Q: The target is the FAD assembly factor SdhE from Pseudomonadota: MSELSRVKMRCRRGLKELDVIFQHYLERHYPSASPTELQRLDELLAMQDPLIWDMLLDATPFPDQYADLIAKLRVVND

The starting antibody Fv is: VH: QVQLVQSGAEVKKPGSSVKVSCKASGGSFSNYLDHWVRQAPGQGLEWIGRIRPDTGNTNYNQKFKGRATITADKSTSTAYMELSSLRSEDTAVYYCARDPYETGSYFLYWGQGTLVTVSS VL: QIQLTQSPSSLSASVGDRVTITCSASSSVIGIYWYQQKPGKAPKAWIYYTDTLQSGVPSRFSGSGSGTDYTLTISSLQPEDFATYYCQQLNIPYITFGGGTKVEIK

The two are predicted to dock like this:
Amino acid sequence: MSELSRVKMRCRRGLKELDVIFQHYLERHYPSASPTELQRLDELLAMQDPLIWDMLLDATPFPDQYADLIAKLRVVND
Amino acid sequence: QVQLVQSGAEVKKPGSSVKVSCKASGGSFSNYLDHWVRQAPGQGLEWIGRIRPDTGNTNYNQKFKGRATITADKSTSTAYMELSSLRSEDTAVYYCARDPYETGSYFLYWGQGTLVTVSS
Amino acid sequence: QIQLTQSPSSLSASVGDRVTITCSASSSVIGIYWYQQKPGKAPKAWIYYTDTLQSGVPSRFSGSGSGTDYTLTISSLQPEDFATYYCQQLNIPYITFGGGTKVEIK
Repeated sequence: MSELSRVKMRCRRGLKELDVIFQHYLERHYPSASPTELQRLDELLAMQDPLIWDMLLDATPFPDQYADLIAKLRVVND
Repeated sequence: QVQLVQSGAEVKKPGSSVKVSCKASGGSFSNYLDHWVRQAPGQGLEWIGRIRPDTGNTNYNQKFKGRATITADKSTSTAYMELSSLRSEDTAVYYCARDPYETGSYFLYWGQGTLVTVSS
Repeated sequence: QIQLTQSPSSLSASVGDRVTITCSASSSVIGIYWYQQKPGKAPKAWIYYTDTLQSGVPSRFSGSGSGTDYTLTISSLQPEDFATYYCQQLNIPYITFGGGTKVEIK
């Protein structure tokens, strides 16, 4: 199984909106993601869906290290 | 299966505050979101904000920042929306709505609405 | 902020007509939700995520679209379908509604 296929599997959350957000990220940003960004993505994908949503919806503070990744995930139409 | 029942109509003077309640009964899921939406007479729907009762996390439409406060009491399955510094243009029906799924964006259940009239 | 423009703002139609309502976004969105509202009543969830009918919604309703342009279609209008229909986009972090389309009896 390729690394991309493994990441795609982890991005399938079973919630339609999250699945689409992660699919867009994988298409637009994953190919050029730095090792640091990939580490942040790995950490984010280990979180529970309600927390991921609250970070995306700007409803909870989160560590600055996620700011760039969250900004990319919020843009679903580029 | 979920029913949302809101507090009764209110008549308020400009400059005062109003607090509307929304009590849920029936089945529920963890990590749901409660939203508040208003509709001025003859107008469309306007999102005010939301709360995740399990965490207390909130998010507001920028238009209402500083005036709206959304809270929840998990023990009574009740959400609240308070709007301060009322003006005549705040006259509207205020709805609570619930997304019982973890998505946060789909208003599956709606309360019956609470008419708030602001007049001098 | 993504603006949603519904067209037409109102329409008159007869029972049996095919009705199409549009919802256009100022930039691409990942999907659209639809709500039906009758006078004096709360909105009802109608179409989930562009094209999936909520439980109990008649099969004469359909939704479609992608990017910026979305539609709700009623293949053969029935008396109970006279209502106002609102679109809502999935927006992060904000939620916005279209202005509504009122469907009236001719």

How does it sit on the target?

A: Structures and outcomes here all come from computational predictions of the interface, not from measurement. Numbering is sequential along each chain; H: and L: mark the antibody's heavy and light chains, and target residues have no prefix.

CDR-H2 lies against the stretch from Pro50 to Thr60, where H:Arg52 forms a salt bridge with Asp54. CDR-H3 reaches Leu15 and Glu17. In the light chain, CDR-L1 meets Glu17, Val20, Val76 and Asn77, while CDR-L3 covers Ile21, Trp53, Leu56 and Leu57.

Q: H:Asn57 hydrogen-bonds to Asp54 and rests against Ala59 and Thr60. What does H:p.Asn57Ile do?

A: It ranks about the same, so the start remains the running best. Isoleucine gives up Asp54 and lies along Ala59, Thr60 and Pro61. Added packing may offset the lost hydrogen bond.

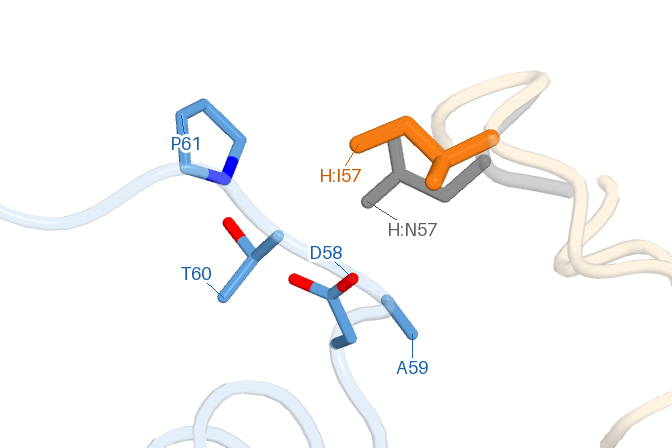
H:p.Asn57Ile near Ala59, Thr60 and Pro61, with the old side chain gray, the new orange and target residues blue. These views use one predicted model apiece and draw its polar contacts as dashes; a bond that most other predictions lack is treated as absent in the text.

Q: In CDR-L3, L:Pro93 touches Leu57 and Asp58. What about L:p.Pro93Ala?

A: The calculation disfavors it and yields no reliable pose. Alanine may be too small to replace the ring's packing.

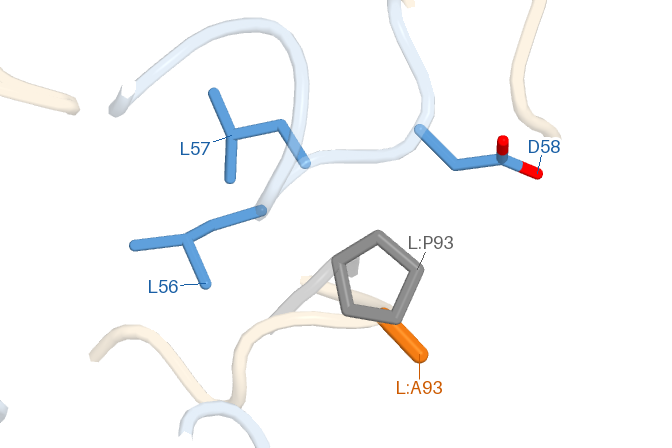
L:p.Pro93Ala beside Leu56, Leu57 and Asp58.

Q: And L:p.Pro93Asp, at that same contact?

A: This ranks worse too, and its placement is uncertain. A carboxylate probably suits neither nonpolar Leu57 nor acidic Asp58.

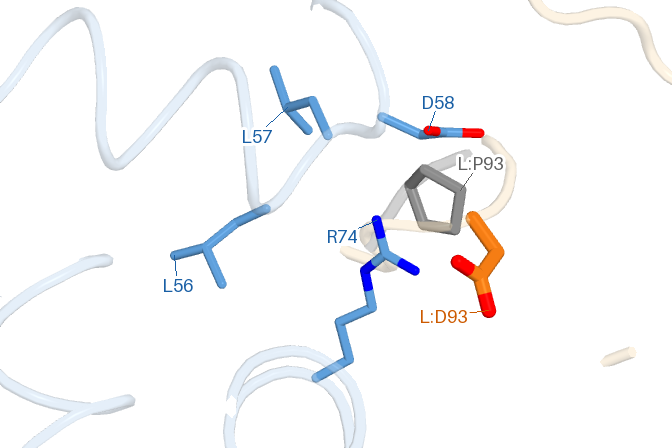
L:p.Pro93Asp with Leu57, Asp58 and Arg74.

Q: L:Ile30 touches Glu17, Val20 and Val76; L:Ile92 touches Ile21, Leu56 and Arg74. What if they change alongside both earlier positions, in H:p.Asn57Ile + L:p.Ile30Leu + L:p.Ile92Leu + L:p.Pro93Leu?

A: This design is favored and becomes the running best. L:Leu30 trades Glu17 for Ile21, L:Leu92 adds Trp53 and Leu57, and L:Leu93 meets Leu57 and Arg74. H:Ile57 covers Ala59 to Pro61, and H:Thr55 gains a hydrogen bond to the Ala59 backbone, though H:Asn59 loses its bonds to the target backbone. Fuller hydrophobic coverage is a likely reason, but no single substitution can take the credit.

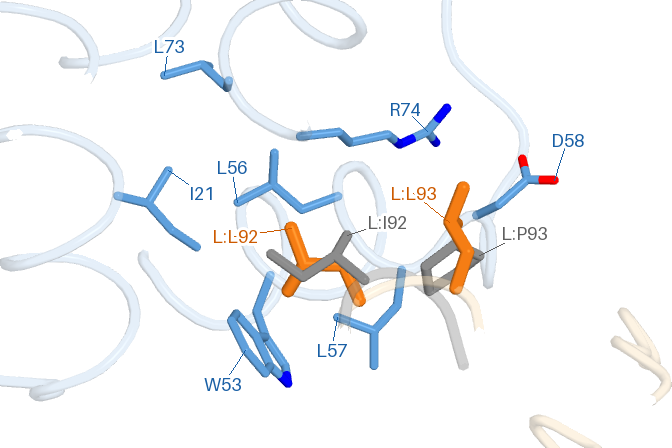
L:p.Ile92Leu + L:p.Pro93Leu among Ile21, Trp53, Leu57 and Arg74.

Q: L:Ile32 in CDR-L1 has no consistent target contact. How does L:p.Ile32Met fare?

A: The ranking hardly moves, and the substitution is not kept. Methionine also stays off the target, although the salt bridge from L:Asp51 to Lys16 disappears.

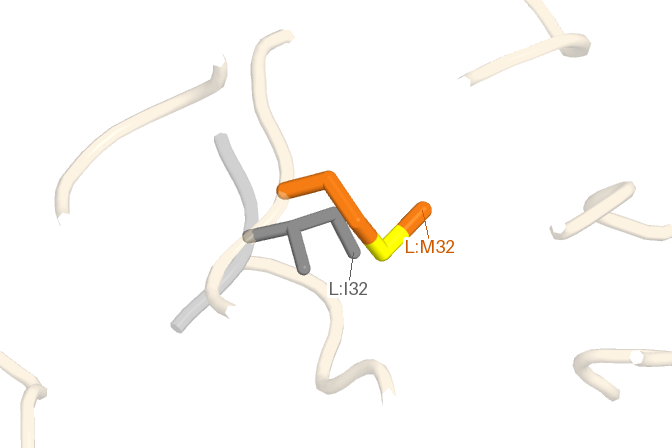
L:p.Ile32Met, with no target residue near enough to draw.

Q: What about changing that CDR-L2 partner of Lys16 directly, with L:p.Asp51Leu?

A: It ranks worse, with no dependable pose. Leucine cannot pair with lysine, but the previous design loses the bridge without penalty, so that alone is an incomplete explanation.

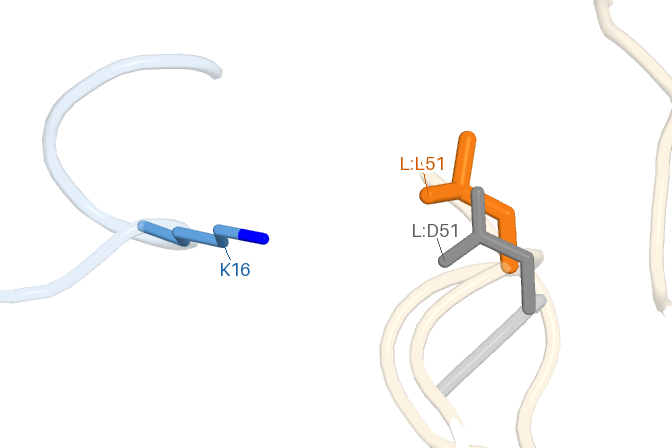
L:p.Asp51Leu next to Lys16.

Q: H:Arg50 in CDR-H2 lies against Leu57 and hydrogen-bonds to its backbone. What happens with H:p.Arg50Lys?

A: The calculation strongly disfavors it, leaving the pose unresolved. Since the charge is preserved, arginine's reach and hydrogen-bonding geometry probably matter.

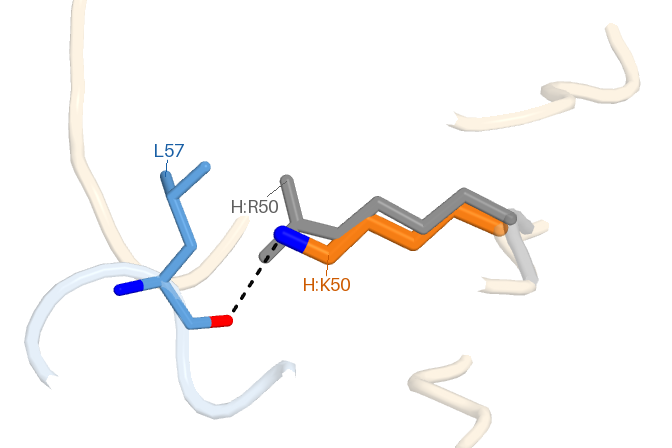
H:p.Arg50Lys next to Leu57.

Q: H:Thr55 and H:Ile57 meet the Ala59 loop, H:Tyr101 contacts Pro50 and Trp53, and L:Ser27 grazes Asn77. What of H:p.Thr55Leu + H:p.Ile57Phe + H:p.Tyr101Lys + L:p.Ser27Thr?

A: It ranks far worse and cannot be placed reliably. Losing threonine's hydrogen bond, crowding the loop or removing aromatic packing at Trp53 could each contribute.

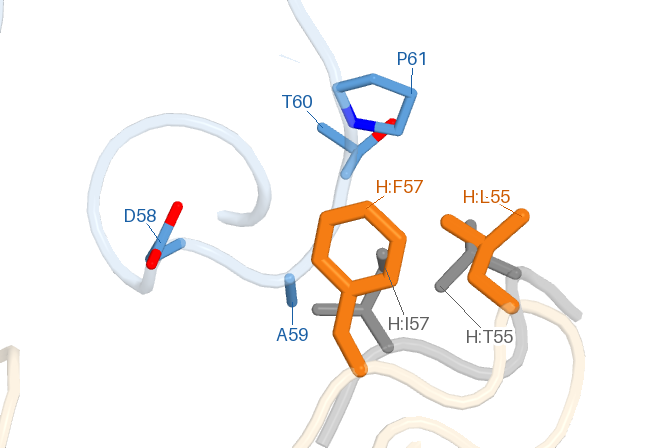
H:p.Thr55Leu + H:p.Ile57Phe along Asp58 to Pro61.

Q: L:Gly31 in CDR-L1 makes no lasting contact. What does L:p.Gly31Leu do?

A: It ranks far better and becomes the running best. Leucine reaches Glu17 and Val20, apparently filling space that glycine leaves empty beside the helix. L:Leu30 also gains His24, L:Ile2 meets Asn77, and L:Ser28 forms a backbone hydrogen bond with Asp78. The Lys16 salt bridge is lost, again suggesting it is dispensable.

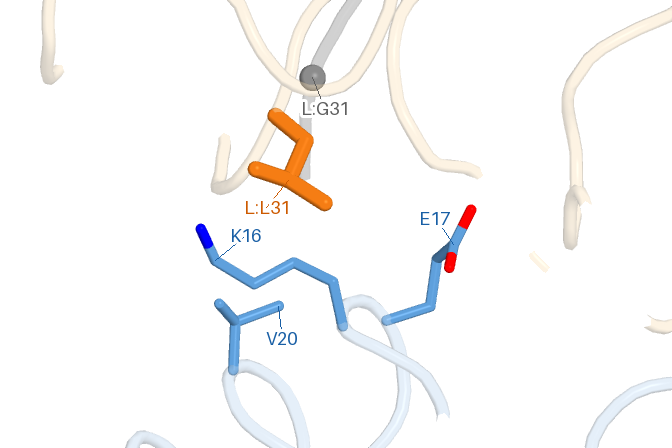
L:p.Gly31Leu beside Lys16, Glu17 and Val20.

Q: H:Ile57 now rests on Ala59 and Thr60. How about H:p.Ile57Thr?

A: This is strongly disfavored. Threonine hydrogen-bonds to the Ala59 backbone but loses Thr60. Both asparagine and isoleucine reach Thr60, so coverage may matter more than polarity here.

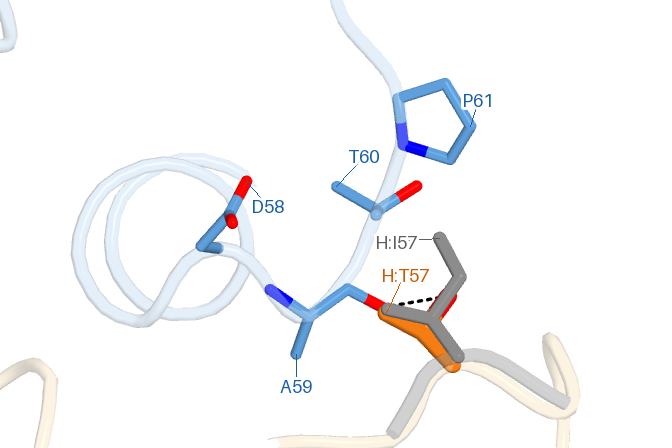
H:p.Ile57Thr against Asp58 to Pro61.

Q: H:Phe29 has no stable contact, H:Leu33 skims Leu57 and Ala59, L:Leu92 spans the hydrophobic patch, and L:Leu93 touches Arg74. What about H:p.Phe29Val + H:p.Leu33Ile + L:p.Leu92Val + L:p.Leu93Lys?

A: The design ranks far worse. The shorter L:Val92 loses Ile21 and Trp53, and L:Lys93 puts positive charge beside Arg74. Both are plausible costs, though the heavy-chain substitutions, which make little contact, cannot be excluded.

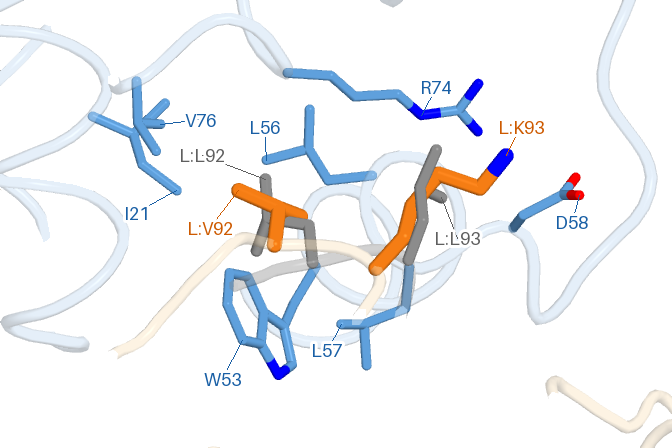
L:p.Leu92Val + L:p.Leu93Lys with Ile21, Trp53 and Arg74.

Q: H:Asn31 brushes Pro50 and L:Ser27 the target's C-terminus, while H:Thr55 and L:Ser28 bond to the backbones of Ala59 and Asp78. What follows from H:p.Asn31Arg + H:p.Thr55Asp + L:p.Ser27Asp + L:p.Ser28Tyr?

A: It is heavily disfavored, with no trustworthy pose. Aspartate cannot donate threonine's hydrogen bond, and added negative charge near Asp78 may repel, but the causes cannot be separated.

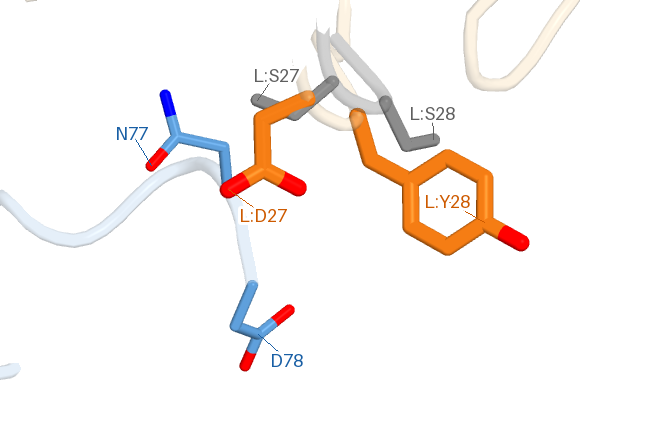
L:p.Ser27Asp + L:p.Ser28Tyr near Asn77 and Asp78.

Q: H:Gly104 in CDR-H3 only grazes Glu17 and Trp53. What does H:p.Gly104Ser do?

A: The calculation favors it, making it the running best. Serine hydrogen-bonds to Glu17, while L:Tyr49 lets go of that residue. H:Thr103 gains a backbone bond with Lys16, and H:Ser105 bonds to Trp53. The small hydroxyl seems to support a polar network along the loop.

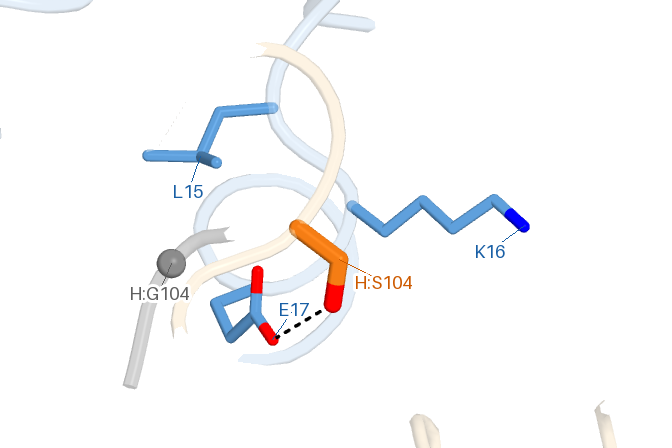
H:p.Gly104Ser beside Leu15, Lys16 and Glu17.

Q: L:Ser28 lies against Asp78, bonded backbone to backbone. And L:p.Ser28Asp?

A: It ranks about level and is not carried forward. Aspartate only skims Val76 to Asp78, and L:Leu92 loses Leu56 and Val76. The contacts do not explain why this costs so little.

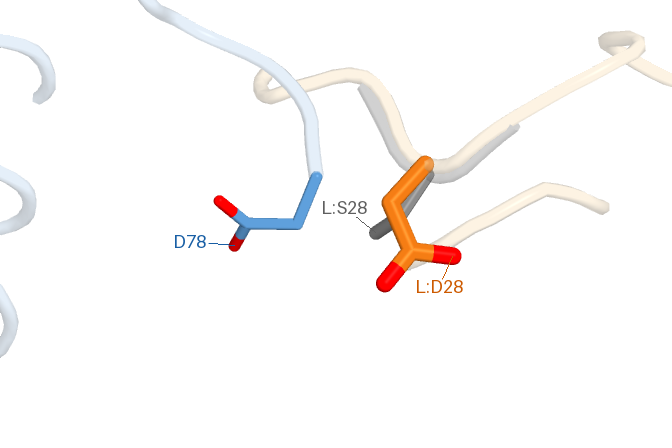
L:p.Ser28Asp next to Asp78.

Q: H:Arg52 pairs with Asp54, H:Ile57 covers Ala59 and Thr60, L:Leu31 touches Val20, and L:Tyr49 meets Lys16 and Val20. What about H:p.Arg52Lys + H:p.Ile57Thr + L:p.Leu31Arg + L:p.Tyr49Arg?

A: It ranks far worse, and its contacts are uncertain. H:p.Ile57Thr is already disfavored alone, and the arginines may add repulsion near Lys16 while spoiling the fit at Val20.

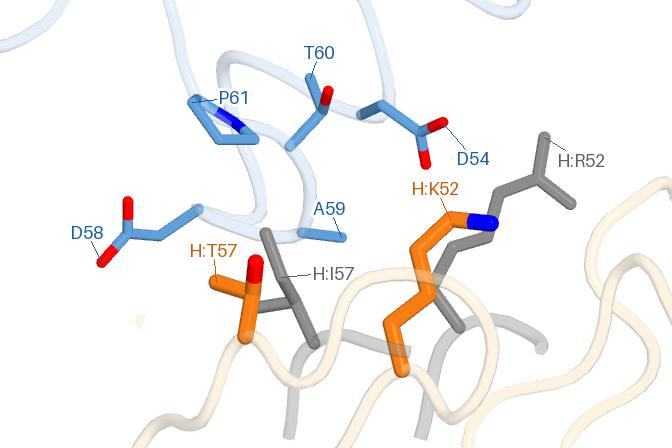
H:p.Arg52Lys + H:p.Ile57Thr with Asp54, Ala59 and Thr60.

Q: H:Tyr101 in CDR-H3 sits against Pro50 and Trp53 and now hydrogen-bonds to Asp54. How does H:p.Tyr101Phe fare?

A: It is disfavored. The ring keeps its packing, but the Asp54 bond goes, as do those from H:Thr103 to Lys16 and H:Ser104 to Glu17. The hydroxyl may help position the whole loop.

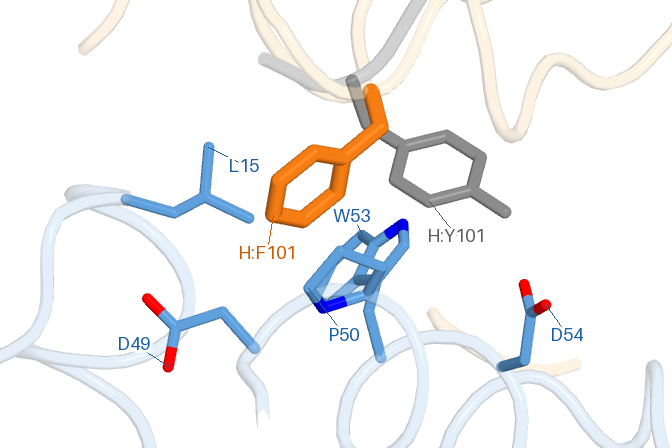
H:p.Tyr101Phe among Pro50, Trp53 and Asp54.

Q: H:Ser104 bonds to Glu17, and H:Ser105 to Glu17 and Trp53; H:Tyr106 and L:Ile95 lack steady contacts. What of H:p.Ser104Gly + H:p.Ser105Met + H:p.Tyr106Arg + L:p.Ile95Leu?

A: This design ranks worse. H:Arg106 forms a salt bridge with Glu17, but the serines' hydrogen bonds vanish, and neither H:Met105 nor L:Leu95 engages the target. The new charge pair apparently cannot replace that network.

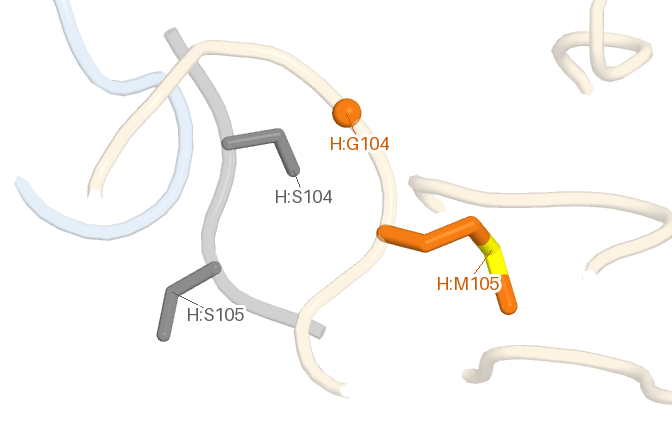
H:p.Ser104Gly + H:p.Ser105Met, with no target residue close enough to show.

Q: L:Leu30 contacts Val20, Ile21, His24 and Val76. What does L:p.Leu30Ile do?

A: The reversion is disfavored. Isoleucine loses Ile21, and L:Ser28 loses Asp78. The side chains are isomers, so leucine's more distant branch point probably fits better.

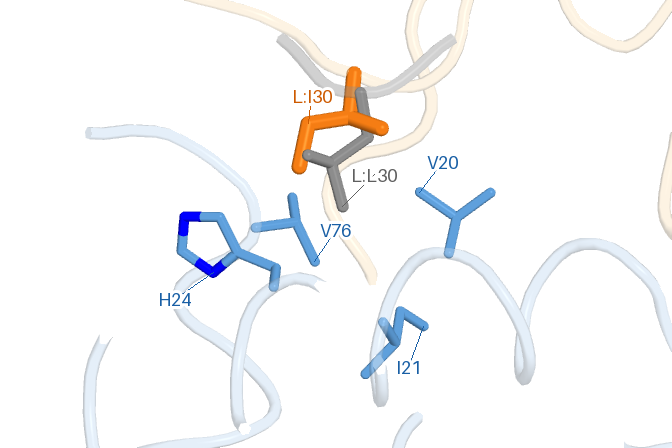
L:p.Leu30Ile among Val20, Ile21, His24 and Val76.

Q: Which design is best overall?

A: It carries H:p.Asn57Ile + H:p.Gly104Ser + L:p.Ile30Leu + L:p.Gly31Leu + L:p.Ile92Leu + L:p.Pro93Leu. It ranks far better than the start, with a confidently predicted interface.

Its sequence is: VH: QVQLVQSGAEVKKPGSSVKVSCKASGGSFSNYLDHWVRQAPGQGLEWIGRIRPDTGITNYNQKFKGRATITADKSTSTAYMELSSLRSEDTAVYYCARDPYETSSYFLYWGQGTLVTVSS VL: QIQLTQSPSSLSASVGDRVTITCSASSSVLLIYWYQQKPGKAPKAWIYYTDTLQSGVPSRFSGSGSGTDYTLTISSLQPEDFATYYCQQLNLLYITFGGGTKVEIK

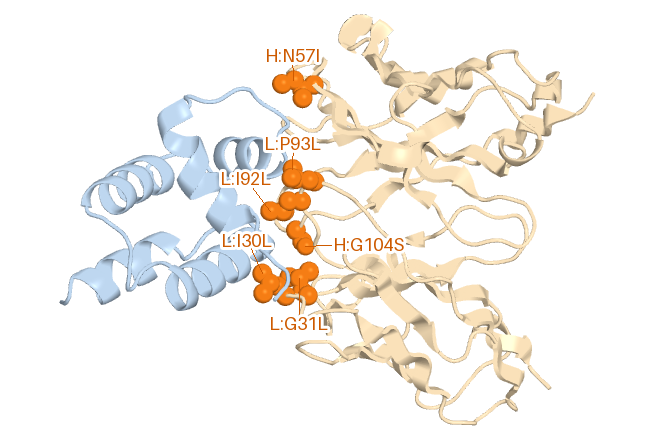
The final complex, with the target pale blue, the binder pale orange and substituted side chains as orange spheres.

Q: What does this target want from a binder?

A: The predictions favor nonpolar coverage by the light chain. L:Leu30 and L:Leu31, against the Val20 helix, each have support from a single substitution. L:Leu92 spans Ile21, Trp53 and Leu57 with L:Leu93 alongside, though these two are favored only as part of a group.

From the heavy chain, they favor well-placed hydrogen-bond donors: H:Arg50 at the Leu57 backbone, H:Tyr101 at Asp54 with its ring on Pro50 and Trp53, and H:Ser104 at Glu17. H:Arg52, H:Thr55 and H:Ser105 add polar contacts whose individual worth is untested, and H:57 appears to need a side chain that reaches Thr60.

The predictions disfavor lysine at H:50, threonine at H:57, phenylalanine at H:101 and isoleucine at L:30, so similar size or charge is no guarantee of fit. They also argue against leucine at L:51, alanine or aspartate at L:93 and, less certainly, positive charge beside Lys16 or Arg74.